A tryptophan, set in a strand between a phenylalanine and a glutamate, is the most distinctive residue of this site. A loop connects that strand to a helix bearing a glutamine and an aspartate. The target is a DUF3293 domain-containing protein from Chitinibacteraceae, and the binder is a 72-residue minibinder. Every structure and binding outcome here is computed, and none is measured.

Target sequence: MQLDPVRKAELERAYRATRYCVPALQLVLRIGEHSPALDALLRDNGLESWAFISAANPYSGVLCDYENRARHQNLLDALVGQPFWEGSGEPDSPGWLPEPSVLVLGIARDAALVLAQRFEQNAIVSGKLGEAAALIWAV

Starting binder: MSEEDVDVVLLKKIDGKEVVRVKRDDGQQVNYKLTKKLSDSTVDANNKGEDKYYRITHKDGKILSLEEIEKQ

This is the structural model for those sequences.
């Protein structure tokens, strides 16, 4: 799916104003920021890469909770052999609900993009050991 | 090969192979492939959403053994 530049800029602003949370680890990520806690997690698992991915609300079209839960479970099922934690994209802007998401370790950026495209997502957040979290467009 | 005690949170069939999702104390989850078919009672309990505790051994993304145990 292709985005016009105005819509893409709106989405980028929203994504950059989102907290990417992993409650079980008391971890909060933001695009453009480096997380020493995430580096420690990668090192503890002997892994070098990560992605934060959602299956909710394809192409930012709002779905009901039942559909988003089903999409989330299908995403988790696709992660065979990779460690992951439940997460949530928490927008700062009112009018948007948190989106169920997953932090995945040991996934290559290209593989994470394939999943994002499969689940009709505009973008992912990803990085490698020592890097700031990056916004990576799937469209 | 590793041996550990885990919660099993989902049993599912993917591409003709059964997959077990395990959850660890820090919230880490992993889907492992099974090397053998699970009993109907184990699948049924999992499908009802009951949390069960298991001792597993695994290697290379596959469960080699899985035994229901009591949580300590």
């Amino acid at each position: 799916m292709q985005l016009d530049p105005v819509r893409k800029a709106e989405l980028e602003r929203a994504y950059r104003a989102t907290r990417y949370c992993v409650p079980a680890l008391q971890l909060v990520l933001r695009i453009g920021e480096h997380s020493p806690a995430l580096d420690a997690l990668l090192r503890d698992n002997g892994l070098e890469s990560w992605a934060f991915i959602s299956a909710a609300n394809p192409y930012s079209g709002v779905l009901c909770d039942y559909e988003n839960r089903a999409r989330h479970q299908n995403l988790l099922d696709a992660l065979v052999g990779q460690p992951f934690w439940e997460g949530s994209g928490e927008p700062d802007s009112p009018g948007w609900l948190p989106e169920p998401s997953v932090l995945v370790l040991g996934i290559a950026r290209d593989a994470a993009l394939v999943l994002a495209q499969r689940f009709e997502q505009n973008a992912i957040v990803s990085g490698k050991l020592g890097e700031a979290a990056a916004l990576i467009w799937a469209v | 090969m590793s041996e550990e005690d885990v919660d099993v949170v989902l049993l599912k069939k993917i591409d003709g192979k059964e997959v077990v999702r395990v959850k660890r104390d820090d919230g880490q989850q992993v889907n492992y492939k099974l090397t053998k078919k699970l009993s109907d009672s184990t699948v049924d309990a999992n499908n009802k959403g009951e949390d069960k505790y298991y001792r597993i051994t695994h290697k290379d993304g596959k469960i080699l053994s899985l035994e229901e145990i009591e949580k300590q």

In the starting model, the binder's third strand pairs with the target's backbone at Gly81 and Phe84, while side chains from its first two strands reach the target's helix. Each mutant is built on the incumbent, the best design so far, and compared with it.

## Mutant 1: positions 28 and 30

The changes are glutamine 28 to methionine and valine 30 to threonine, both on the binder's third strand. Gln28 hydrogen-bonds to the target's Asn45 and rests on Pro83 and Trp85, while Val30 covers the target's Gly81, Gln82 and Pro83.

The pair renders the binder more potent in the prediction, and this mutant becomes the incumbent. Met28 gives up the hydrogen bond but stays against both rings, and Thr30 touches only Gly81. A flexible, nonpolar methionine plausibly suits the proline and tryptophan surface, though the credit cannot be divided between the changes.

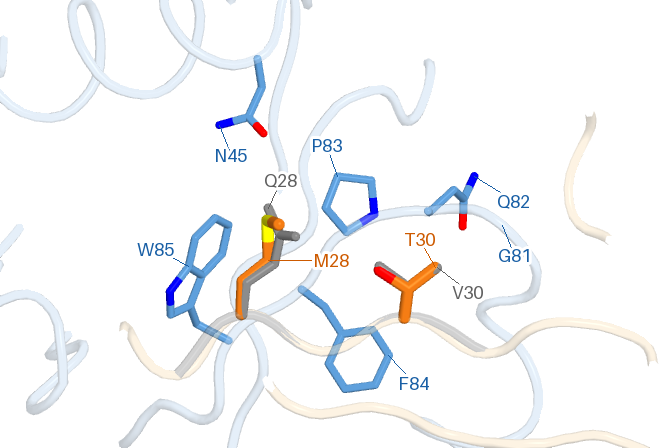
Glutamine 28 to methionine and valine 30 to threonine by the target's Asn45 and Gly81 through Trp85, with old side chains gray, new ones orange and target residues blue. Each close-up shows one of several predicted models, with close polar atoms joined by dashes; a bond that most other predictions lack is treated as absent in the text.

## Mutant 2: positions 33 and 70

Here the changes are lysine 33 to valine and glutamate 70 to proline. Lys33, on the third strand, leans on the target's Val80, and Glu70 sits in a loop with no lasting target contact.

Bearing these substitutions, the binder is predicted to bind with about the same strength, so the incumbent stays. Val33 only grazes Val80, and Pro70 remains off the interface. The packing at position 33 seems to contribute little.

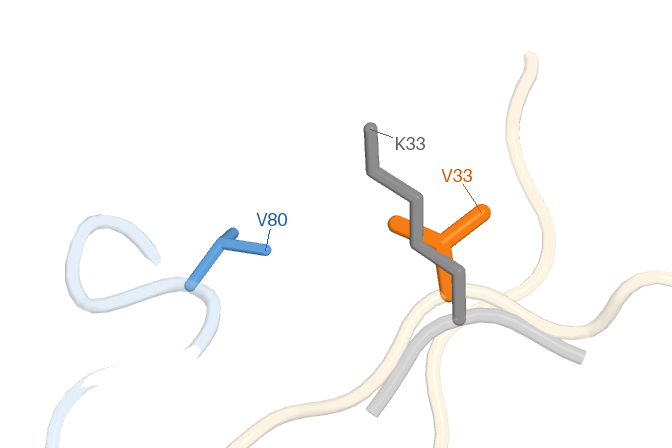
Lysine 33 to valine beside the target's Val80.

## Mutant 3: positions 10 and 29

This mutant takes leucine 10 to histidine and glutamine 29 to phenylalanine. Leu10, on the first strand, brushes the target's Asp77. Gln29 pairs backbone to backbone with the target's Phe84 and also packs against it.

Once these are introduced, the modelled binder becomes much weaker. His10 has no steady contact, while Phe29 keeps the pairing and packing and reaches the target's Glu86. The binder's Asn31 gains packing, but its Arg21 leaves Phe84 and its Lys33 leaves Val80. The new ring may crowd Arg21, although His10 could share the blame.

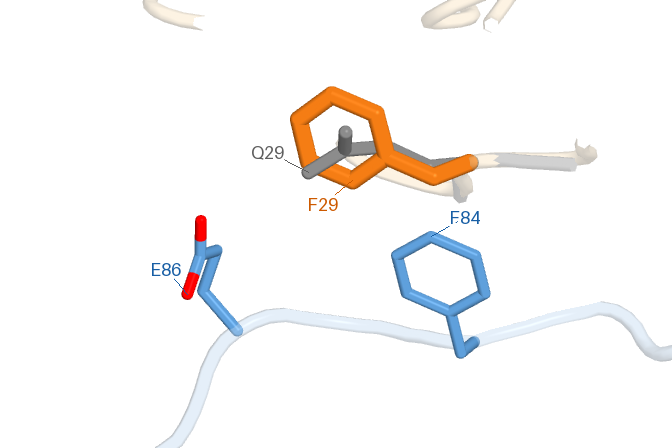
Glutamine 29 to phenylalanine with the target's Phe84 and Glu86.

## Mutant 4: positions 27 and 29

Next come glycine 27 to aspartate and glutamine 29 to asparagine. Gly27, early in the third strand, lightly touches the target's Ala24, Phe84 and Trp85. Gln29 lies paired with Phe84.

Introduced into the incumbent, they produce a large loss in predicted binding. Asp27 packs against Ala24 and Asn29 preserves the contacts with Phe84, but the binder's Arg21 loses its hydrogen bond to the target's Gln73. A charge among nonpolar groups may be costly, as may losing glycine's backbone freedom or shortening residue 29.

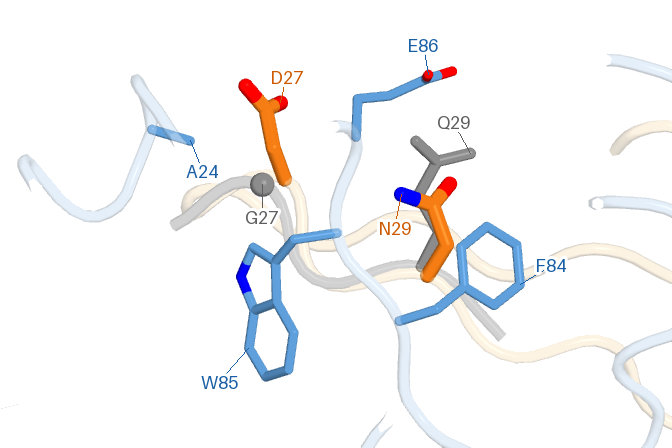
Glutamine 29 to asparagine and glycine 27 to aspartate near the target's Ala24, Phe84, Trp85 and Glu86.

## Mutant 5: positions 12 and 14

On the first strand, the changes are lysine 12 to methionine and isoleucine 14 to glutamine. Both old residues pack against the target's Asp77, and Lys12 forms a salt bridge with it.

With these installed, the binder is expected to prove inferior. Met12 finds no stable partner, and Gln14 merely skims the target's Asn74 and Arg118. The binder's Asn31 gains contact with Phe84 as its Lys33 slips off Val80. Methionine resembles lysine in shape but lacks its charge, so the lost salt bridge is a likely cause, along with the lost isoleucine packing.

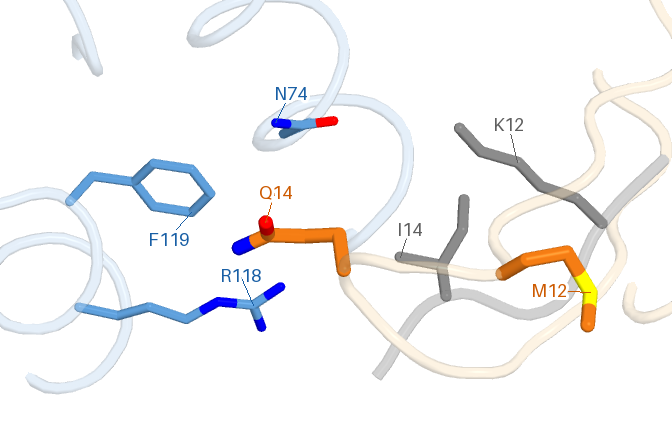
Isoleucine 14 to glutamine and lysine 12 to methionine near the target's Asn74, Arg118 and Phe119, with the old binder superposed on the new pose.

## Mutant 6: positions 26 and 33

The changes are aspartate 26 to proline and lysine 33 to threonine. Asp26, in the loop before the third strand, hydrogen-bonds through its backbone to the target's Trp85. Lys33 rests on the target's Val80.

Their computed effect on binding is roughly neutral, and neither is kept. Pro26 retains the bond, which suggests that it needs no particular side chain, and Thr33 scarcely reaches Val80. The binder's Arg21 lets go of the target's Gln73 and Leu76, while its Gly49 gains a backbone bond with the target's Gly81. These shifts may offset each other.

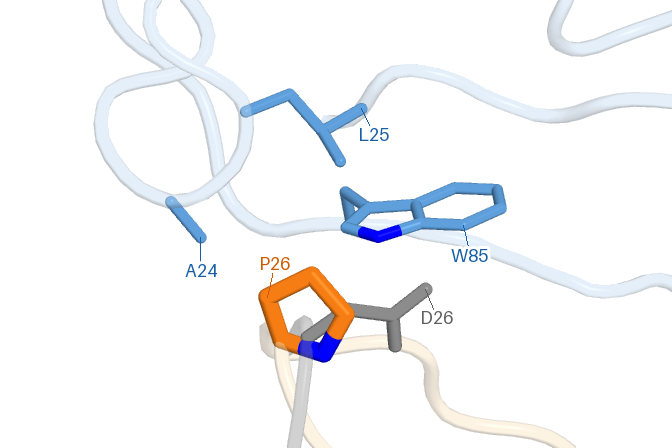
Aspartate 26 to proline beside the target's Ala24, Leu25 and Trp85.

## Mutant 7: positions 12 and 21

This mutant carries lysine 12 to glutamate and arginine 21 to glutamate. Both old residues form salt bridges with the target's Asp77. Arg21, on the second strand, also hydrogen-bonds to the target's Gln73 and lies against Leu76 and Phe84.

The pair renders the binder less potent in the model. Neither glutamate holds a target contact. Acids facing an aspartate probably exchange attraction for repulsion, and Arg21's packing disappears as well.

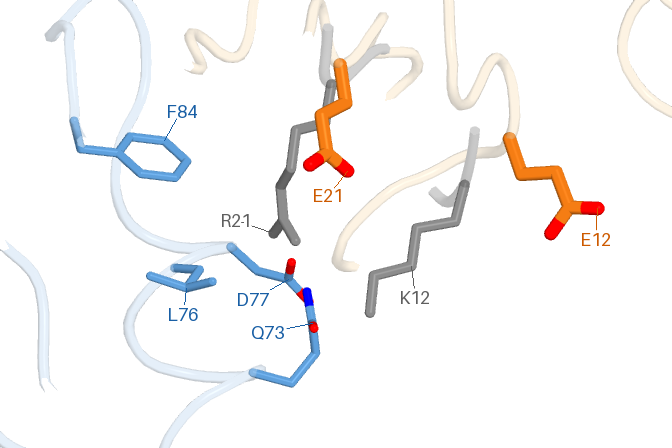
Arginine 21 to glutamate and lysine 12 to glutamate opposite the target's Gln73, Leu76, Asp77 and Phe84.

## Mutant 8: positions 12 and 21

The same positions now take lysine 12 to aspartate and arginine 21 to glutamine, replacing the partners of the target's Asp77.

Bearing these, the binder is predicted to bind far less strongly. Asp12 contacts nothing steadily, and Gln21 just brushes the target's Phe84. The binder's Asn31 picks up Phe84, and its Lys33 loses Val80. Removing the positive charges is the likely common cause in both mutants, but the contacts do not explain why this one fares worse.

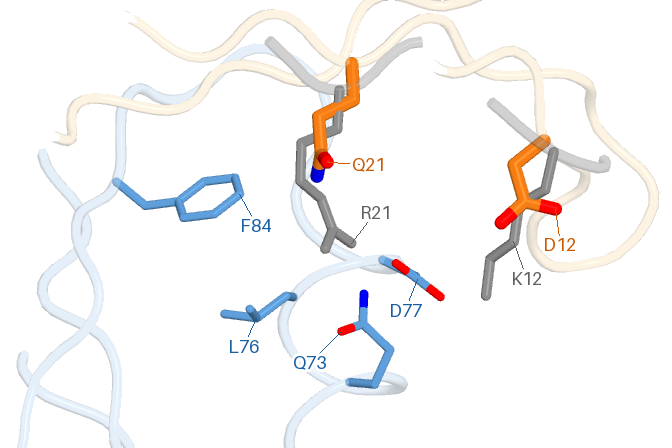
Arginine 21 to glutamine and lysine 12 to aspartate opposite the target's Gln73, Leu76, Asp77 and Phe84.

## Mutant 9: positions 39 and 61

The changes are serine 39 to alanine, in the binder's helix, and glycine 61 to alanine, in a loop. Neither old residue has a steady target contact.

Once they are introduced, the binder becomes tighter by prediction, and this mutant is the new incumbent. Ala39 stays clear of the target, Ala61 lightly touches the target's Val80 and Gly81, and the binder's Asn31 gains packing on the target's Leu79. Alanine favors helices more than serine does and restricts a loop more than glycine does, so a steadier fold may be responsible. Neither change is tested alone.

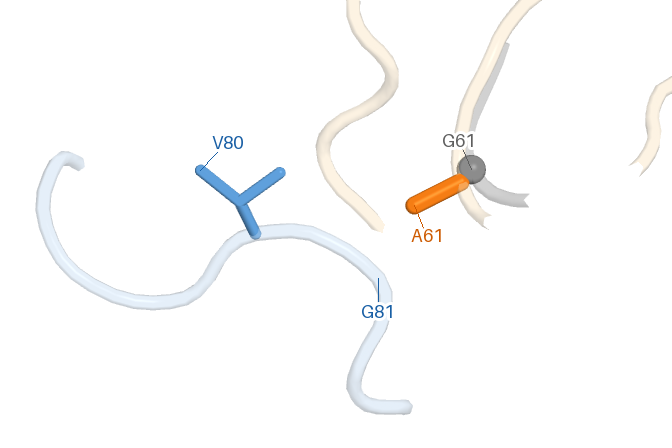
Glycine 61 to alanine near the target's Val80 and Gly81.

## Mutant 10: positions 12 and 26

Here the changes are lysine 12 to tyrosine and aspartate 26 to asparagine. Lys12 is salt-bridged to the target's Asp77, and the backbone of Asp26 bonds to the target's Trp85.

Introduced into the new incumbent, they produce a large computed loss in binding. Tyr12 hydrogen-bonds to Asp77, and Asn26 keeps the Trp85 bond. A neutral hydroxyl is probably a poor substitute for lysine's charge, though Asn26 may add to the damage.

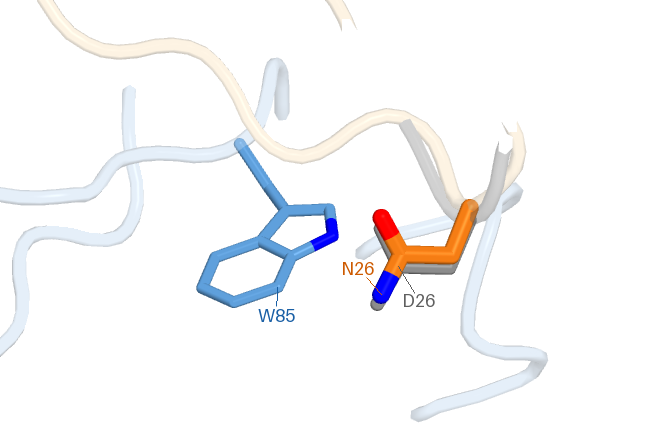
Aspartate 26 to asparagine beside the target's Trp85.

## Mutant 11: positions 21 and 28

This mutant takes arginine 21 to glutamine and methionine 28 to leucine. Arg21 spans the target's Gln73, Leu76, Asp77 and Phe84, and Met28 covers the target's Pro83 and Trp85.

With these installed, the binder is expected to prove far inferior. It cannot be placed reliably on the target, so no new contacts can be read. Gln21 also features in the steep decline of mutant 8, which casts suspicion on losing the arginine without clearing Leu28.

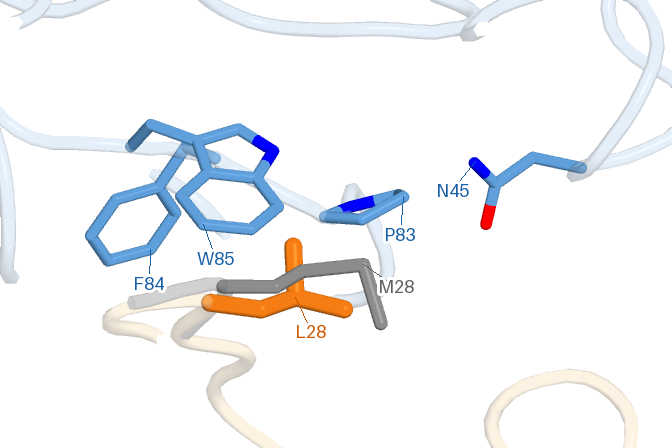
Methionine 28 to leucine with the target's Asn45, Pro83, Phe84 and Trp85.

## Mutant 12: positions 12 and 70

The changes are lysine 12 to tyrosine and glutamate 70 to proline. Lys12 engages the target's Asp77, whereas Glu70 lies off the interface.

Their predicted effect on binding is detrimental. Neither new residue holds a target contact. Since Pro70 is part of the roughly neutral mutant 2, the missing lysine is the likelier cause.

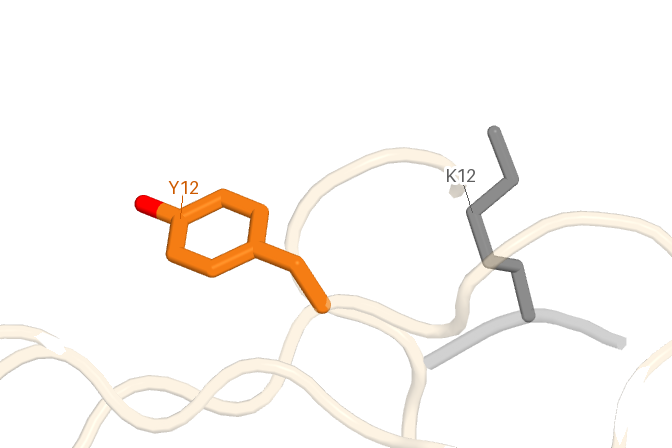
Lysine 12 to tyrosine, with the old binder superposed on the new pose and no target residue near enough to draw.

## Mutant 13: positions 10 and 12

This one combines leucine 10 to phenylalanine and lysine 12 to tyrosine. Leu10 grazes the target's Asp77, and Lys12 pairs with its charge.

The changes render the modelled binder less potent. Phe10 makes no lasting contact, while Tyr12 both hydrogen-bonds to Asp77 and packs against it. Every tyrosine 12 mutant falls behind whether or not it reaches the aspartate, suggesting that contact alone cannot replace the salt bridge.

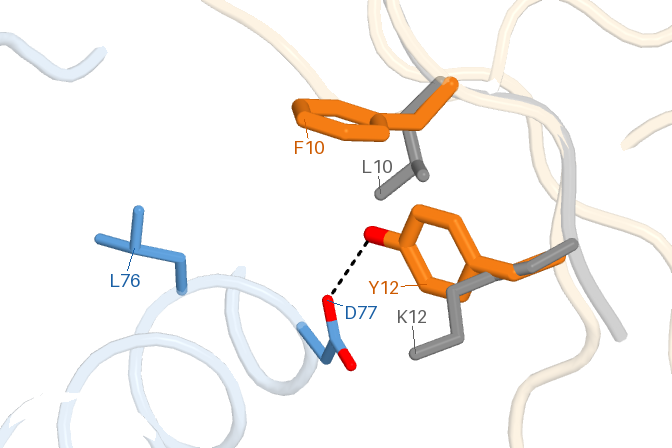
Lysine 12 to tyrosine and leucine 10 to phenylalanine near the target's Leu76 and Asp77.

## Mutant 14: positions 32 and 46

The changes are tyrosine 32 to phenylalanine, on the third strand, and asparagine 46 to histidine, in a loop. Neither old residue steadily touches the target.

Bearing them, the binder is computed to bind with essentially unchanged strength, and the incumbent stands. Both new residues also stay off the interface, which probably explains the tolerance.

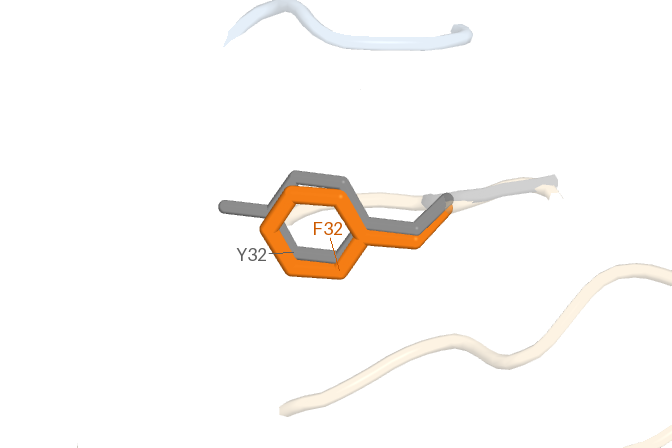
Tyrosine 32 to phenylalanine, with no target residue close enough to draw.

## Mutant 15: positions 12 and 14

Next are lysine 12 to arginine and isoleucine 14 to phenylalanine. Both old side chains lie against the target's Asp77, the lysine in a salt bridge.

Once these are introduced, the binder becomes much weaker in the prediction. Phe14 packs on Asp77, but Arg12 forms no salt bridge and only brushes the target's Gln73. Positive charge apparently needs the right placement, which either the bulkier arginine or the neighboring ring could spoil.

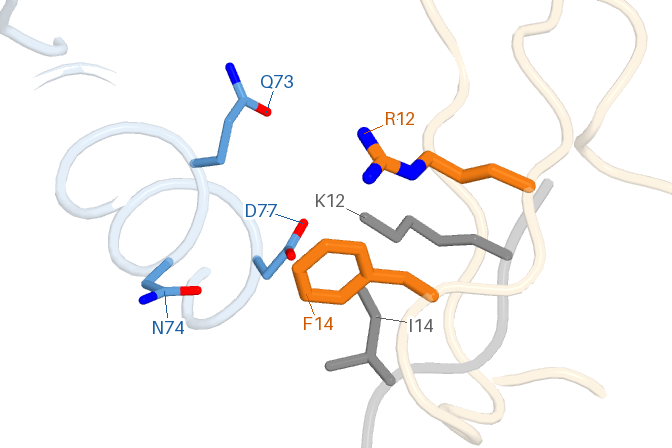
Isoleucine 14 to phenylalanine and lysine 12 to arginine by the target's Gln73, Asn74 and Asp77, with the old binder superposed on the new pose.

## Mutant 16: positions 14 and 28

The changes are isoleucine 14 to tyrosine and methionine 28 to phenylalanine. Ile14 touches the target's Asp77, and Met28 lies over the target's Pro83 and Trp85.

Introduced into the incumbent, they produce a large predicted loss in binding. Tyr14 leaves the interface, while Phe28 keeps methionine's partners. The binder's Gln29 and Thr30 gain hydrogen bonds to the target's Glu86 and Gln82 backbone, respectively, and its Asn31 meets Val80. However, Arg21 loses its bond to the target's Gln73, and Thr30 lifts off Gly81. The rigid rings may shift the binder into a poorer fit despite the new bonds.

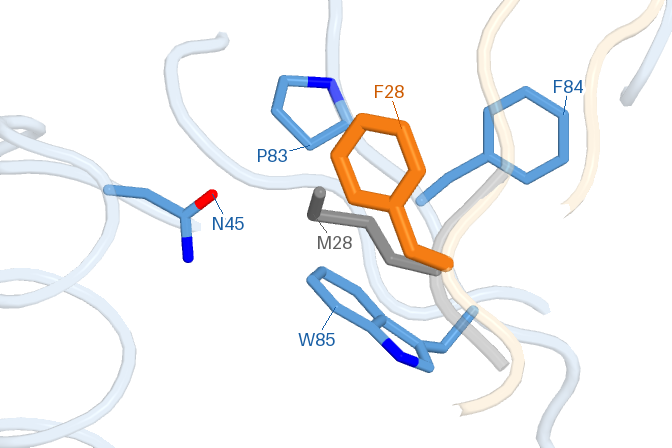
Methionine 28 to phenylalanine with the target's Asn45, Pro83, Phe84 and Trp85.

## Mutant 17: positions 26 and 31

This mutant has aspartate 26 to glutamate and asparagine 31 to lysine. Asp26 bonds through its backbone to the target's Trp85. Asn31, on the third strand, hydrogen-bonds to the backbone of the target's Leu76 and Leu79, packs on Leu79 and pairs with Gly81.

With these installed, the binder is expected to prove markedly inferior, and the model yields no trustworthy bound arrangement. A long, charged lysine probably cannot reproduce the short amide's fit against the target's backbone, though a contribution from Glu26 is not excluded.

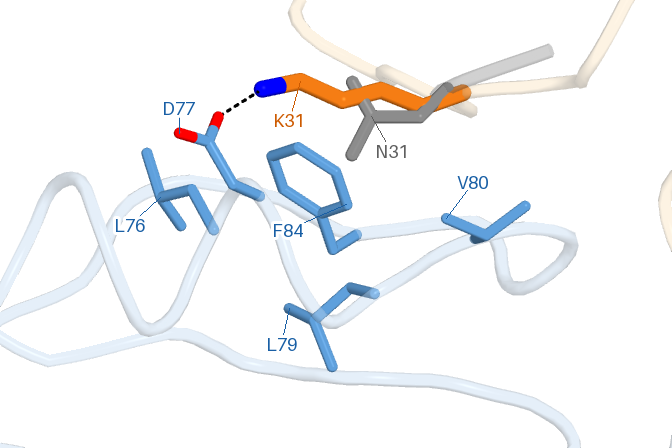
Asparagine 31 to lysine by the target's Leu76, Asp77, Leu79, Val80 and Phe84.

## The final design

The best design is mutant 9, which carries glutamine 28 to methionine, valine 30 to threonine, serine 39 to alanine and glycine 61 to alanine. It is predicted to bind far better than the start, with a confidently modelled interface.

Final binder: MSEEDVDVVLLKKIDGKEVVRVKRDDGMQTNYKLTKKLADSTVDANNKGEDKYYRITHKDAKILSLEEIEKQ

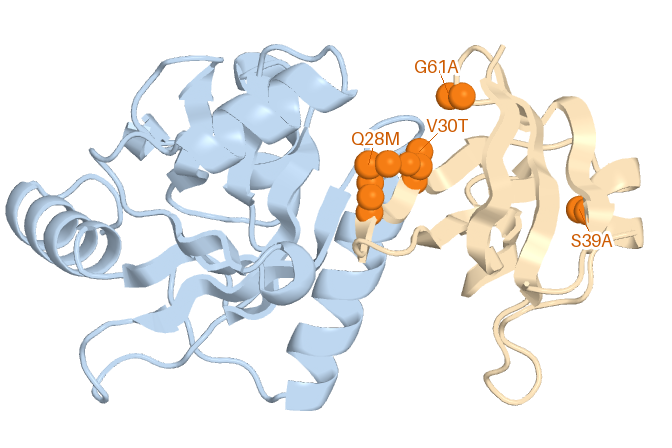
The final complex, with the target pale blue, the binder pale orange and side chains that differ from the start as orange spheres.

## What the target wants

The predictions favor positive charge precisely placed against the target's Asp77. The binder supplies it with Lys12, flanked by the compact Ile14, and with Arg21, whose length also serves the target's Gln73, Leu76 and Phe84.

They also favor a binder strand paired with the target's Gly81 and Phe84. Along it, the preferred set is glycine at 27, a flexible nonpolar methionine at 28 over the target's Pro83 and Trp85, glutamine at 29, a small threonine at 30, and asparagine at 31 to bond with the target's backbone. Alanines at 39 and 61 appear to help together, while positions 32, 33, 46 and 70 tolerate the substitutions tried.

Because the changes come in pairs, individual blame remains an inference. With that caution, the predictions argue against replacing Lys12, Arg21 or Asn31, placing acids opposite the target's Asp77, or putting aromatic rings at binder positions 12, 14, 28 and 29, even where they add contacts.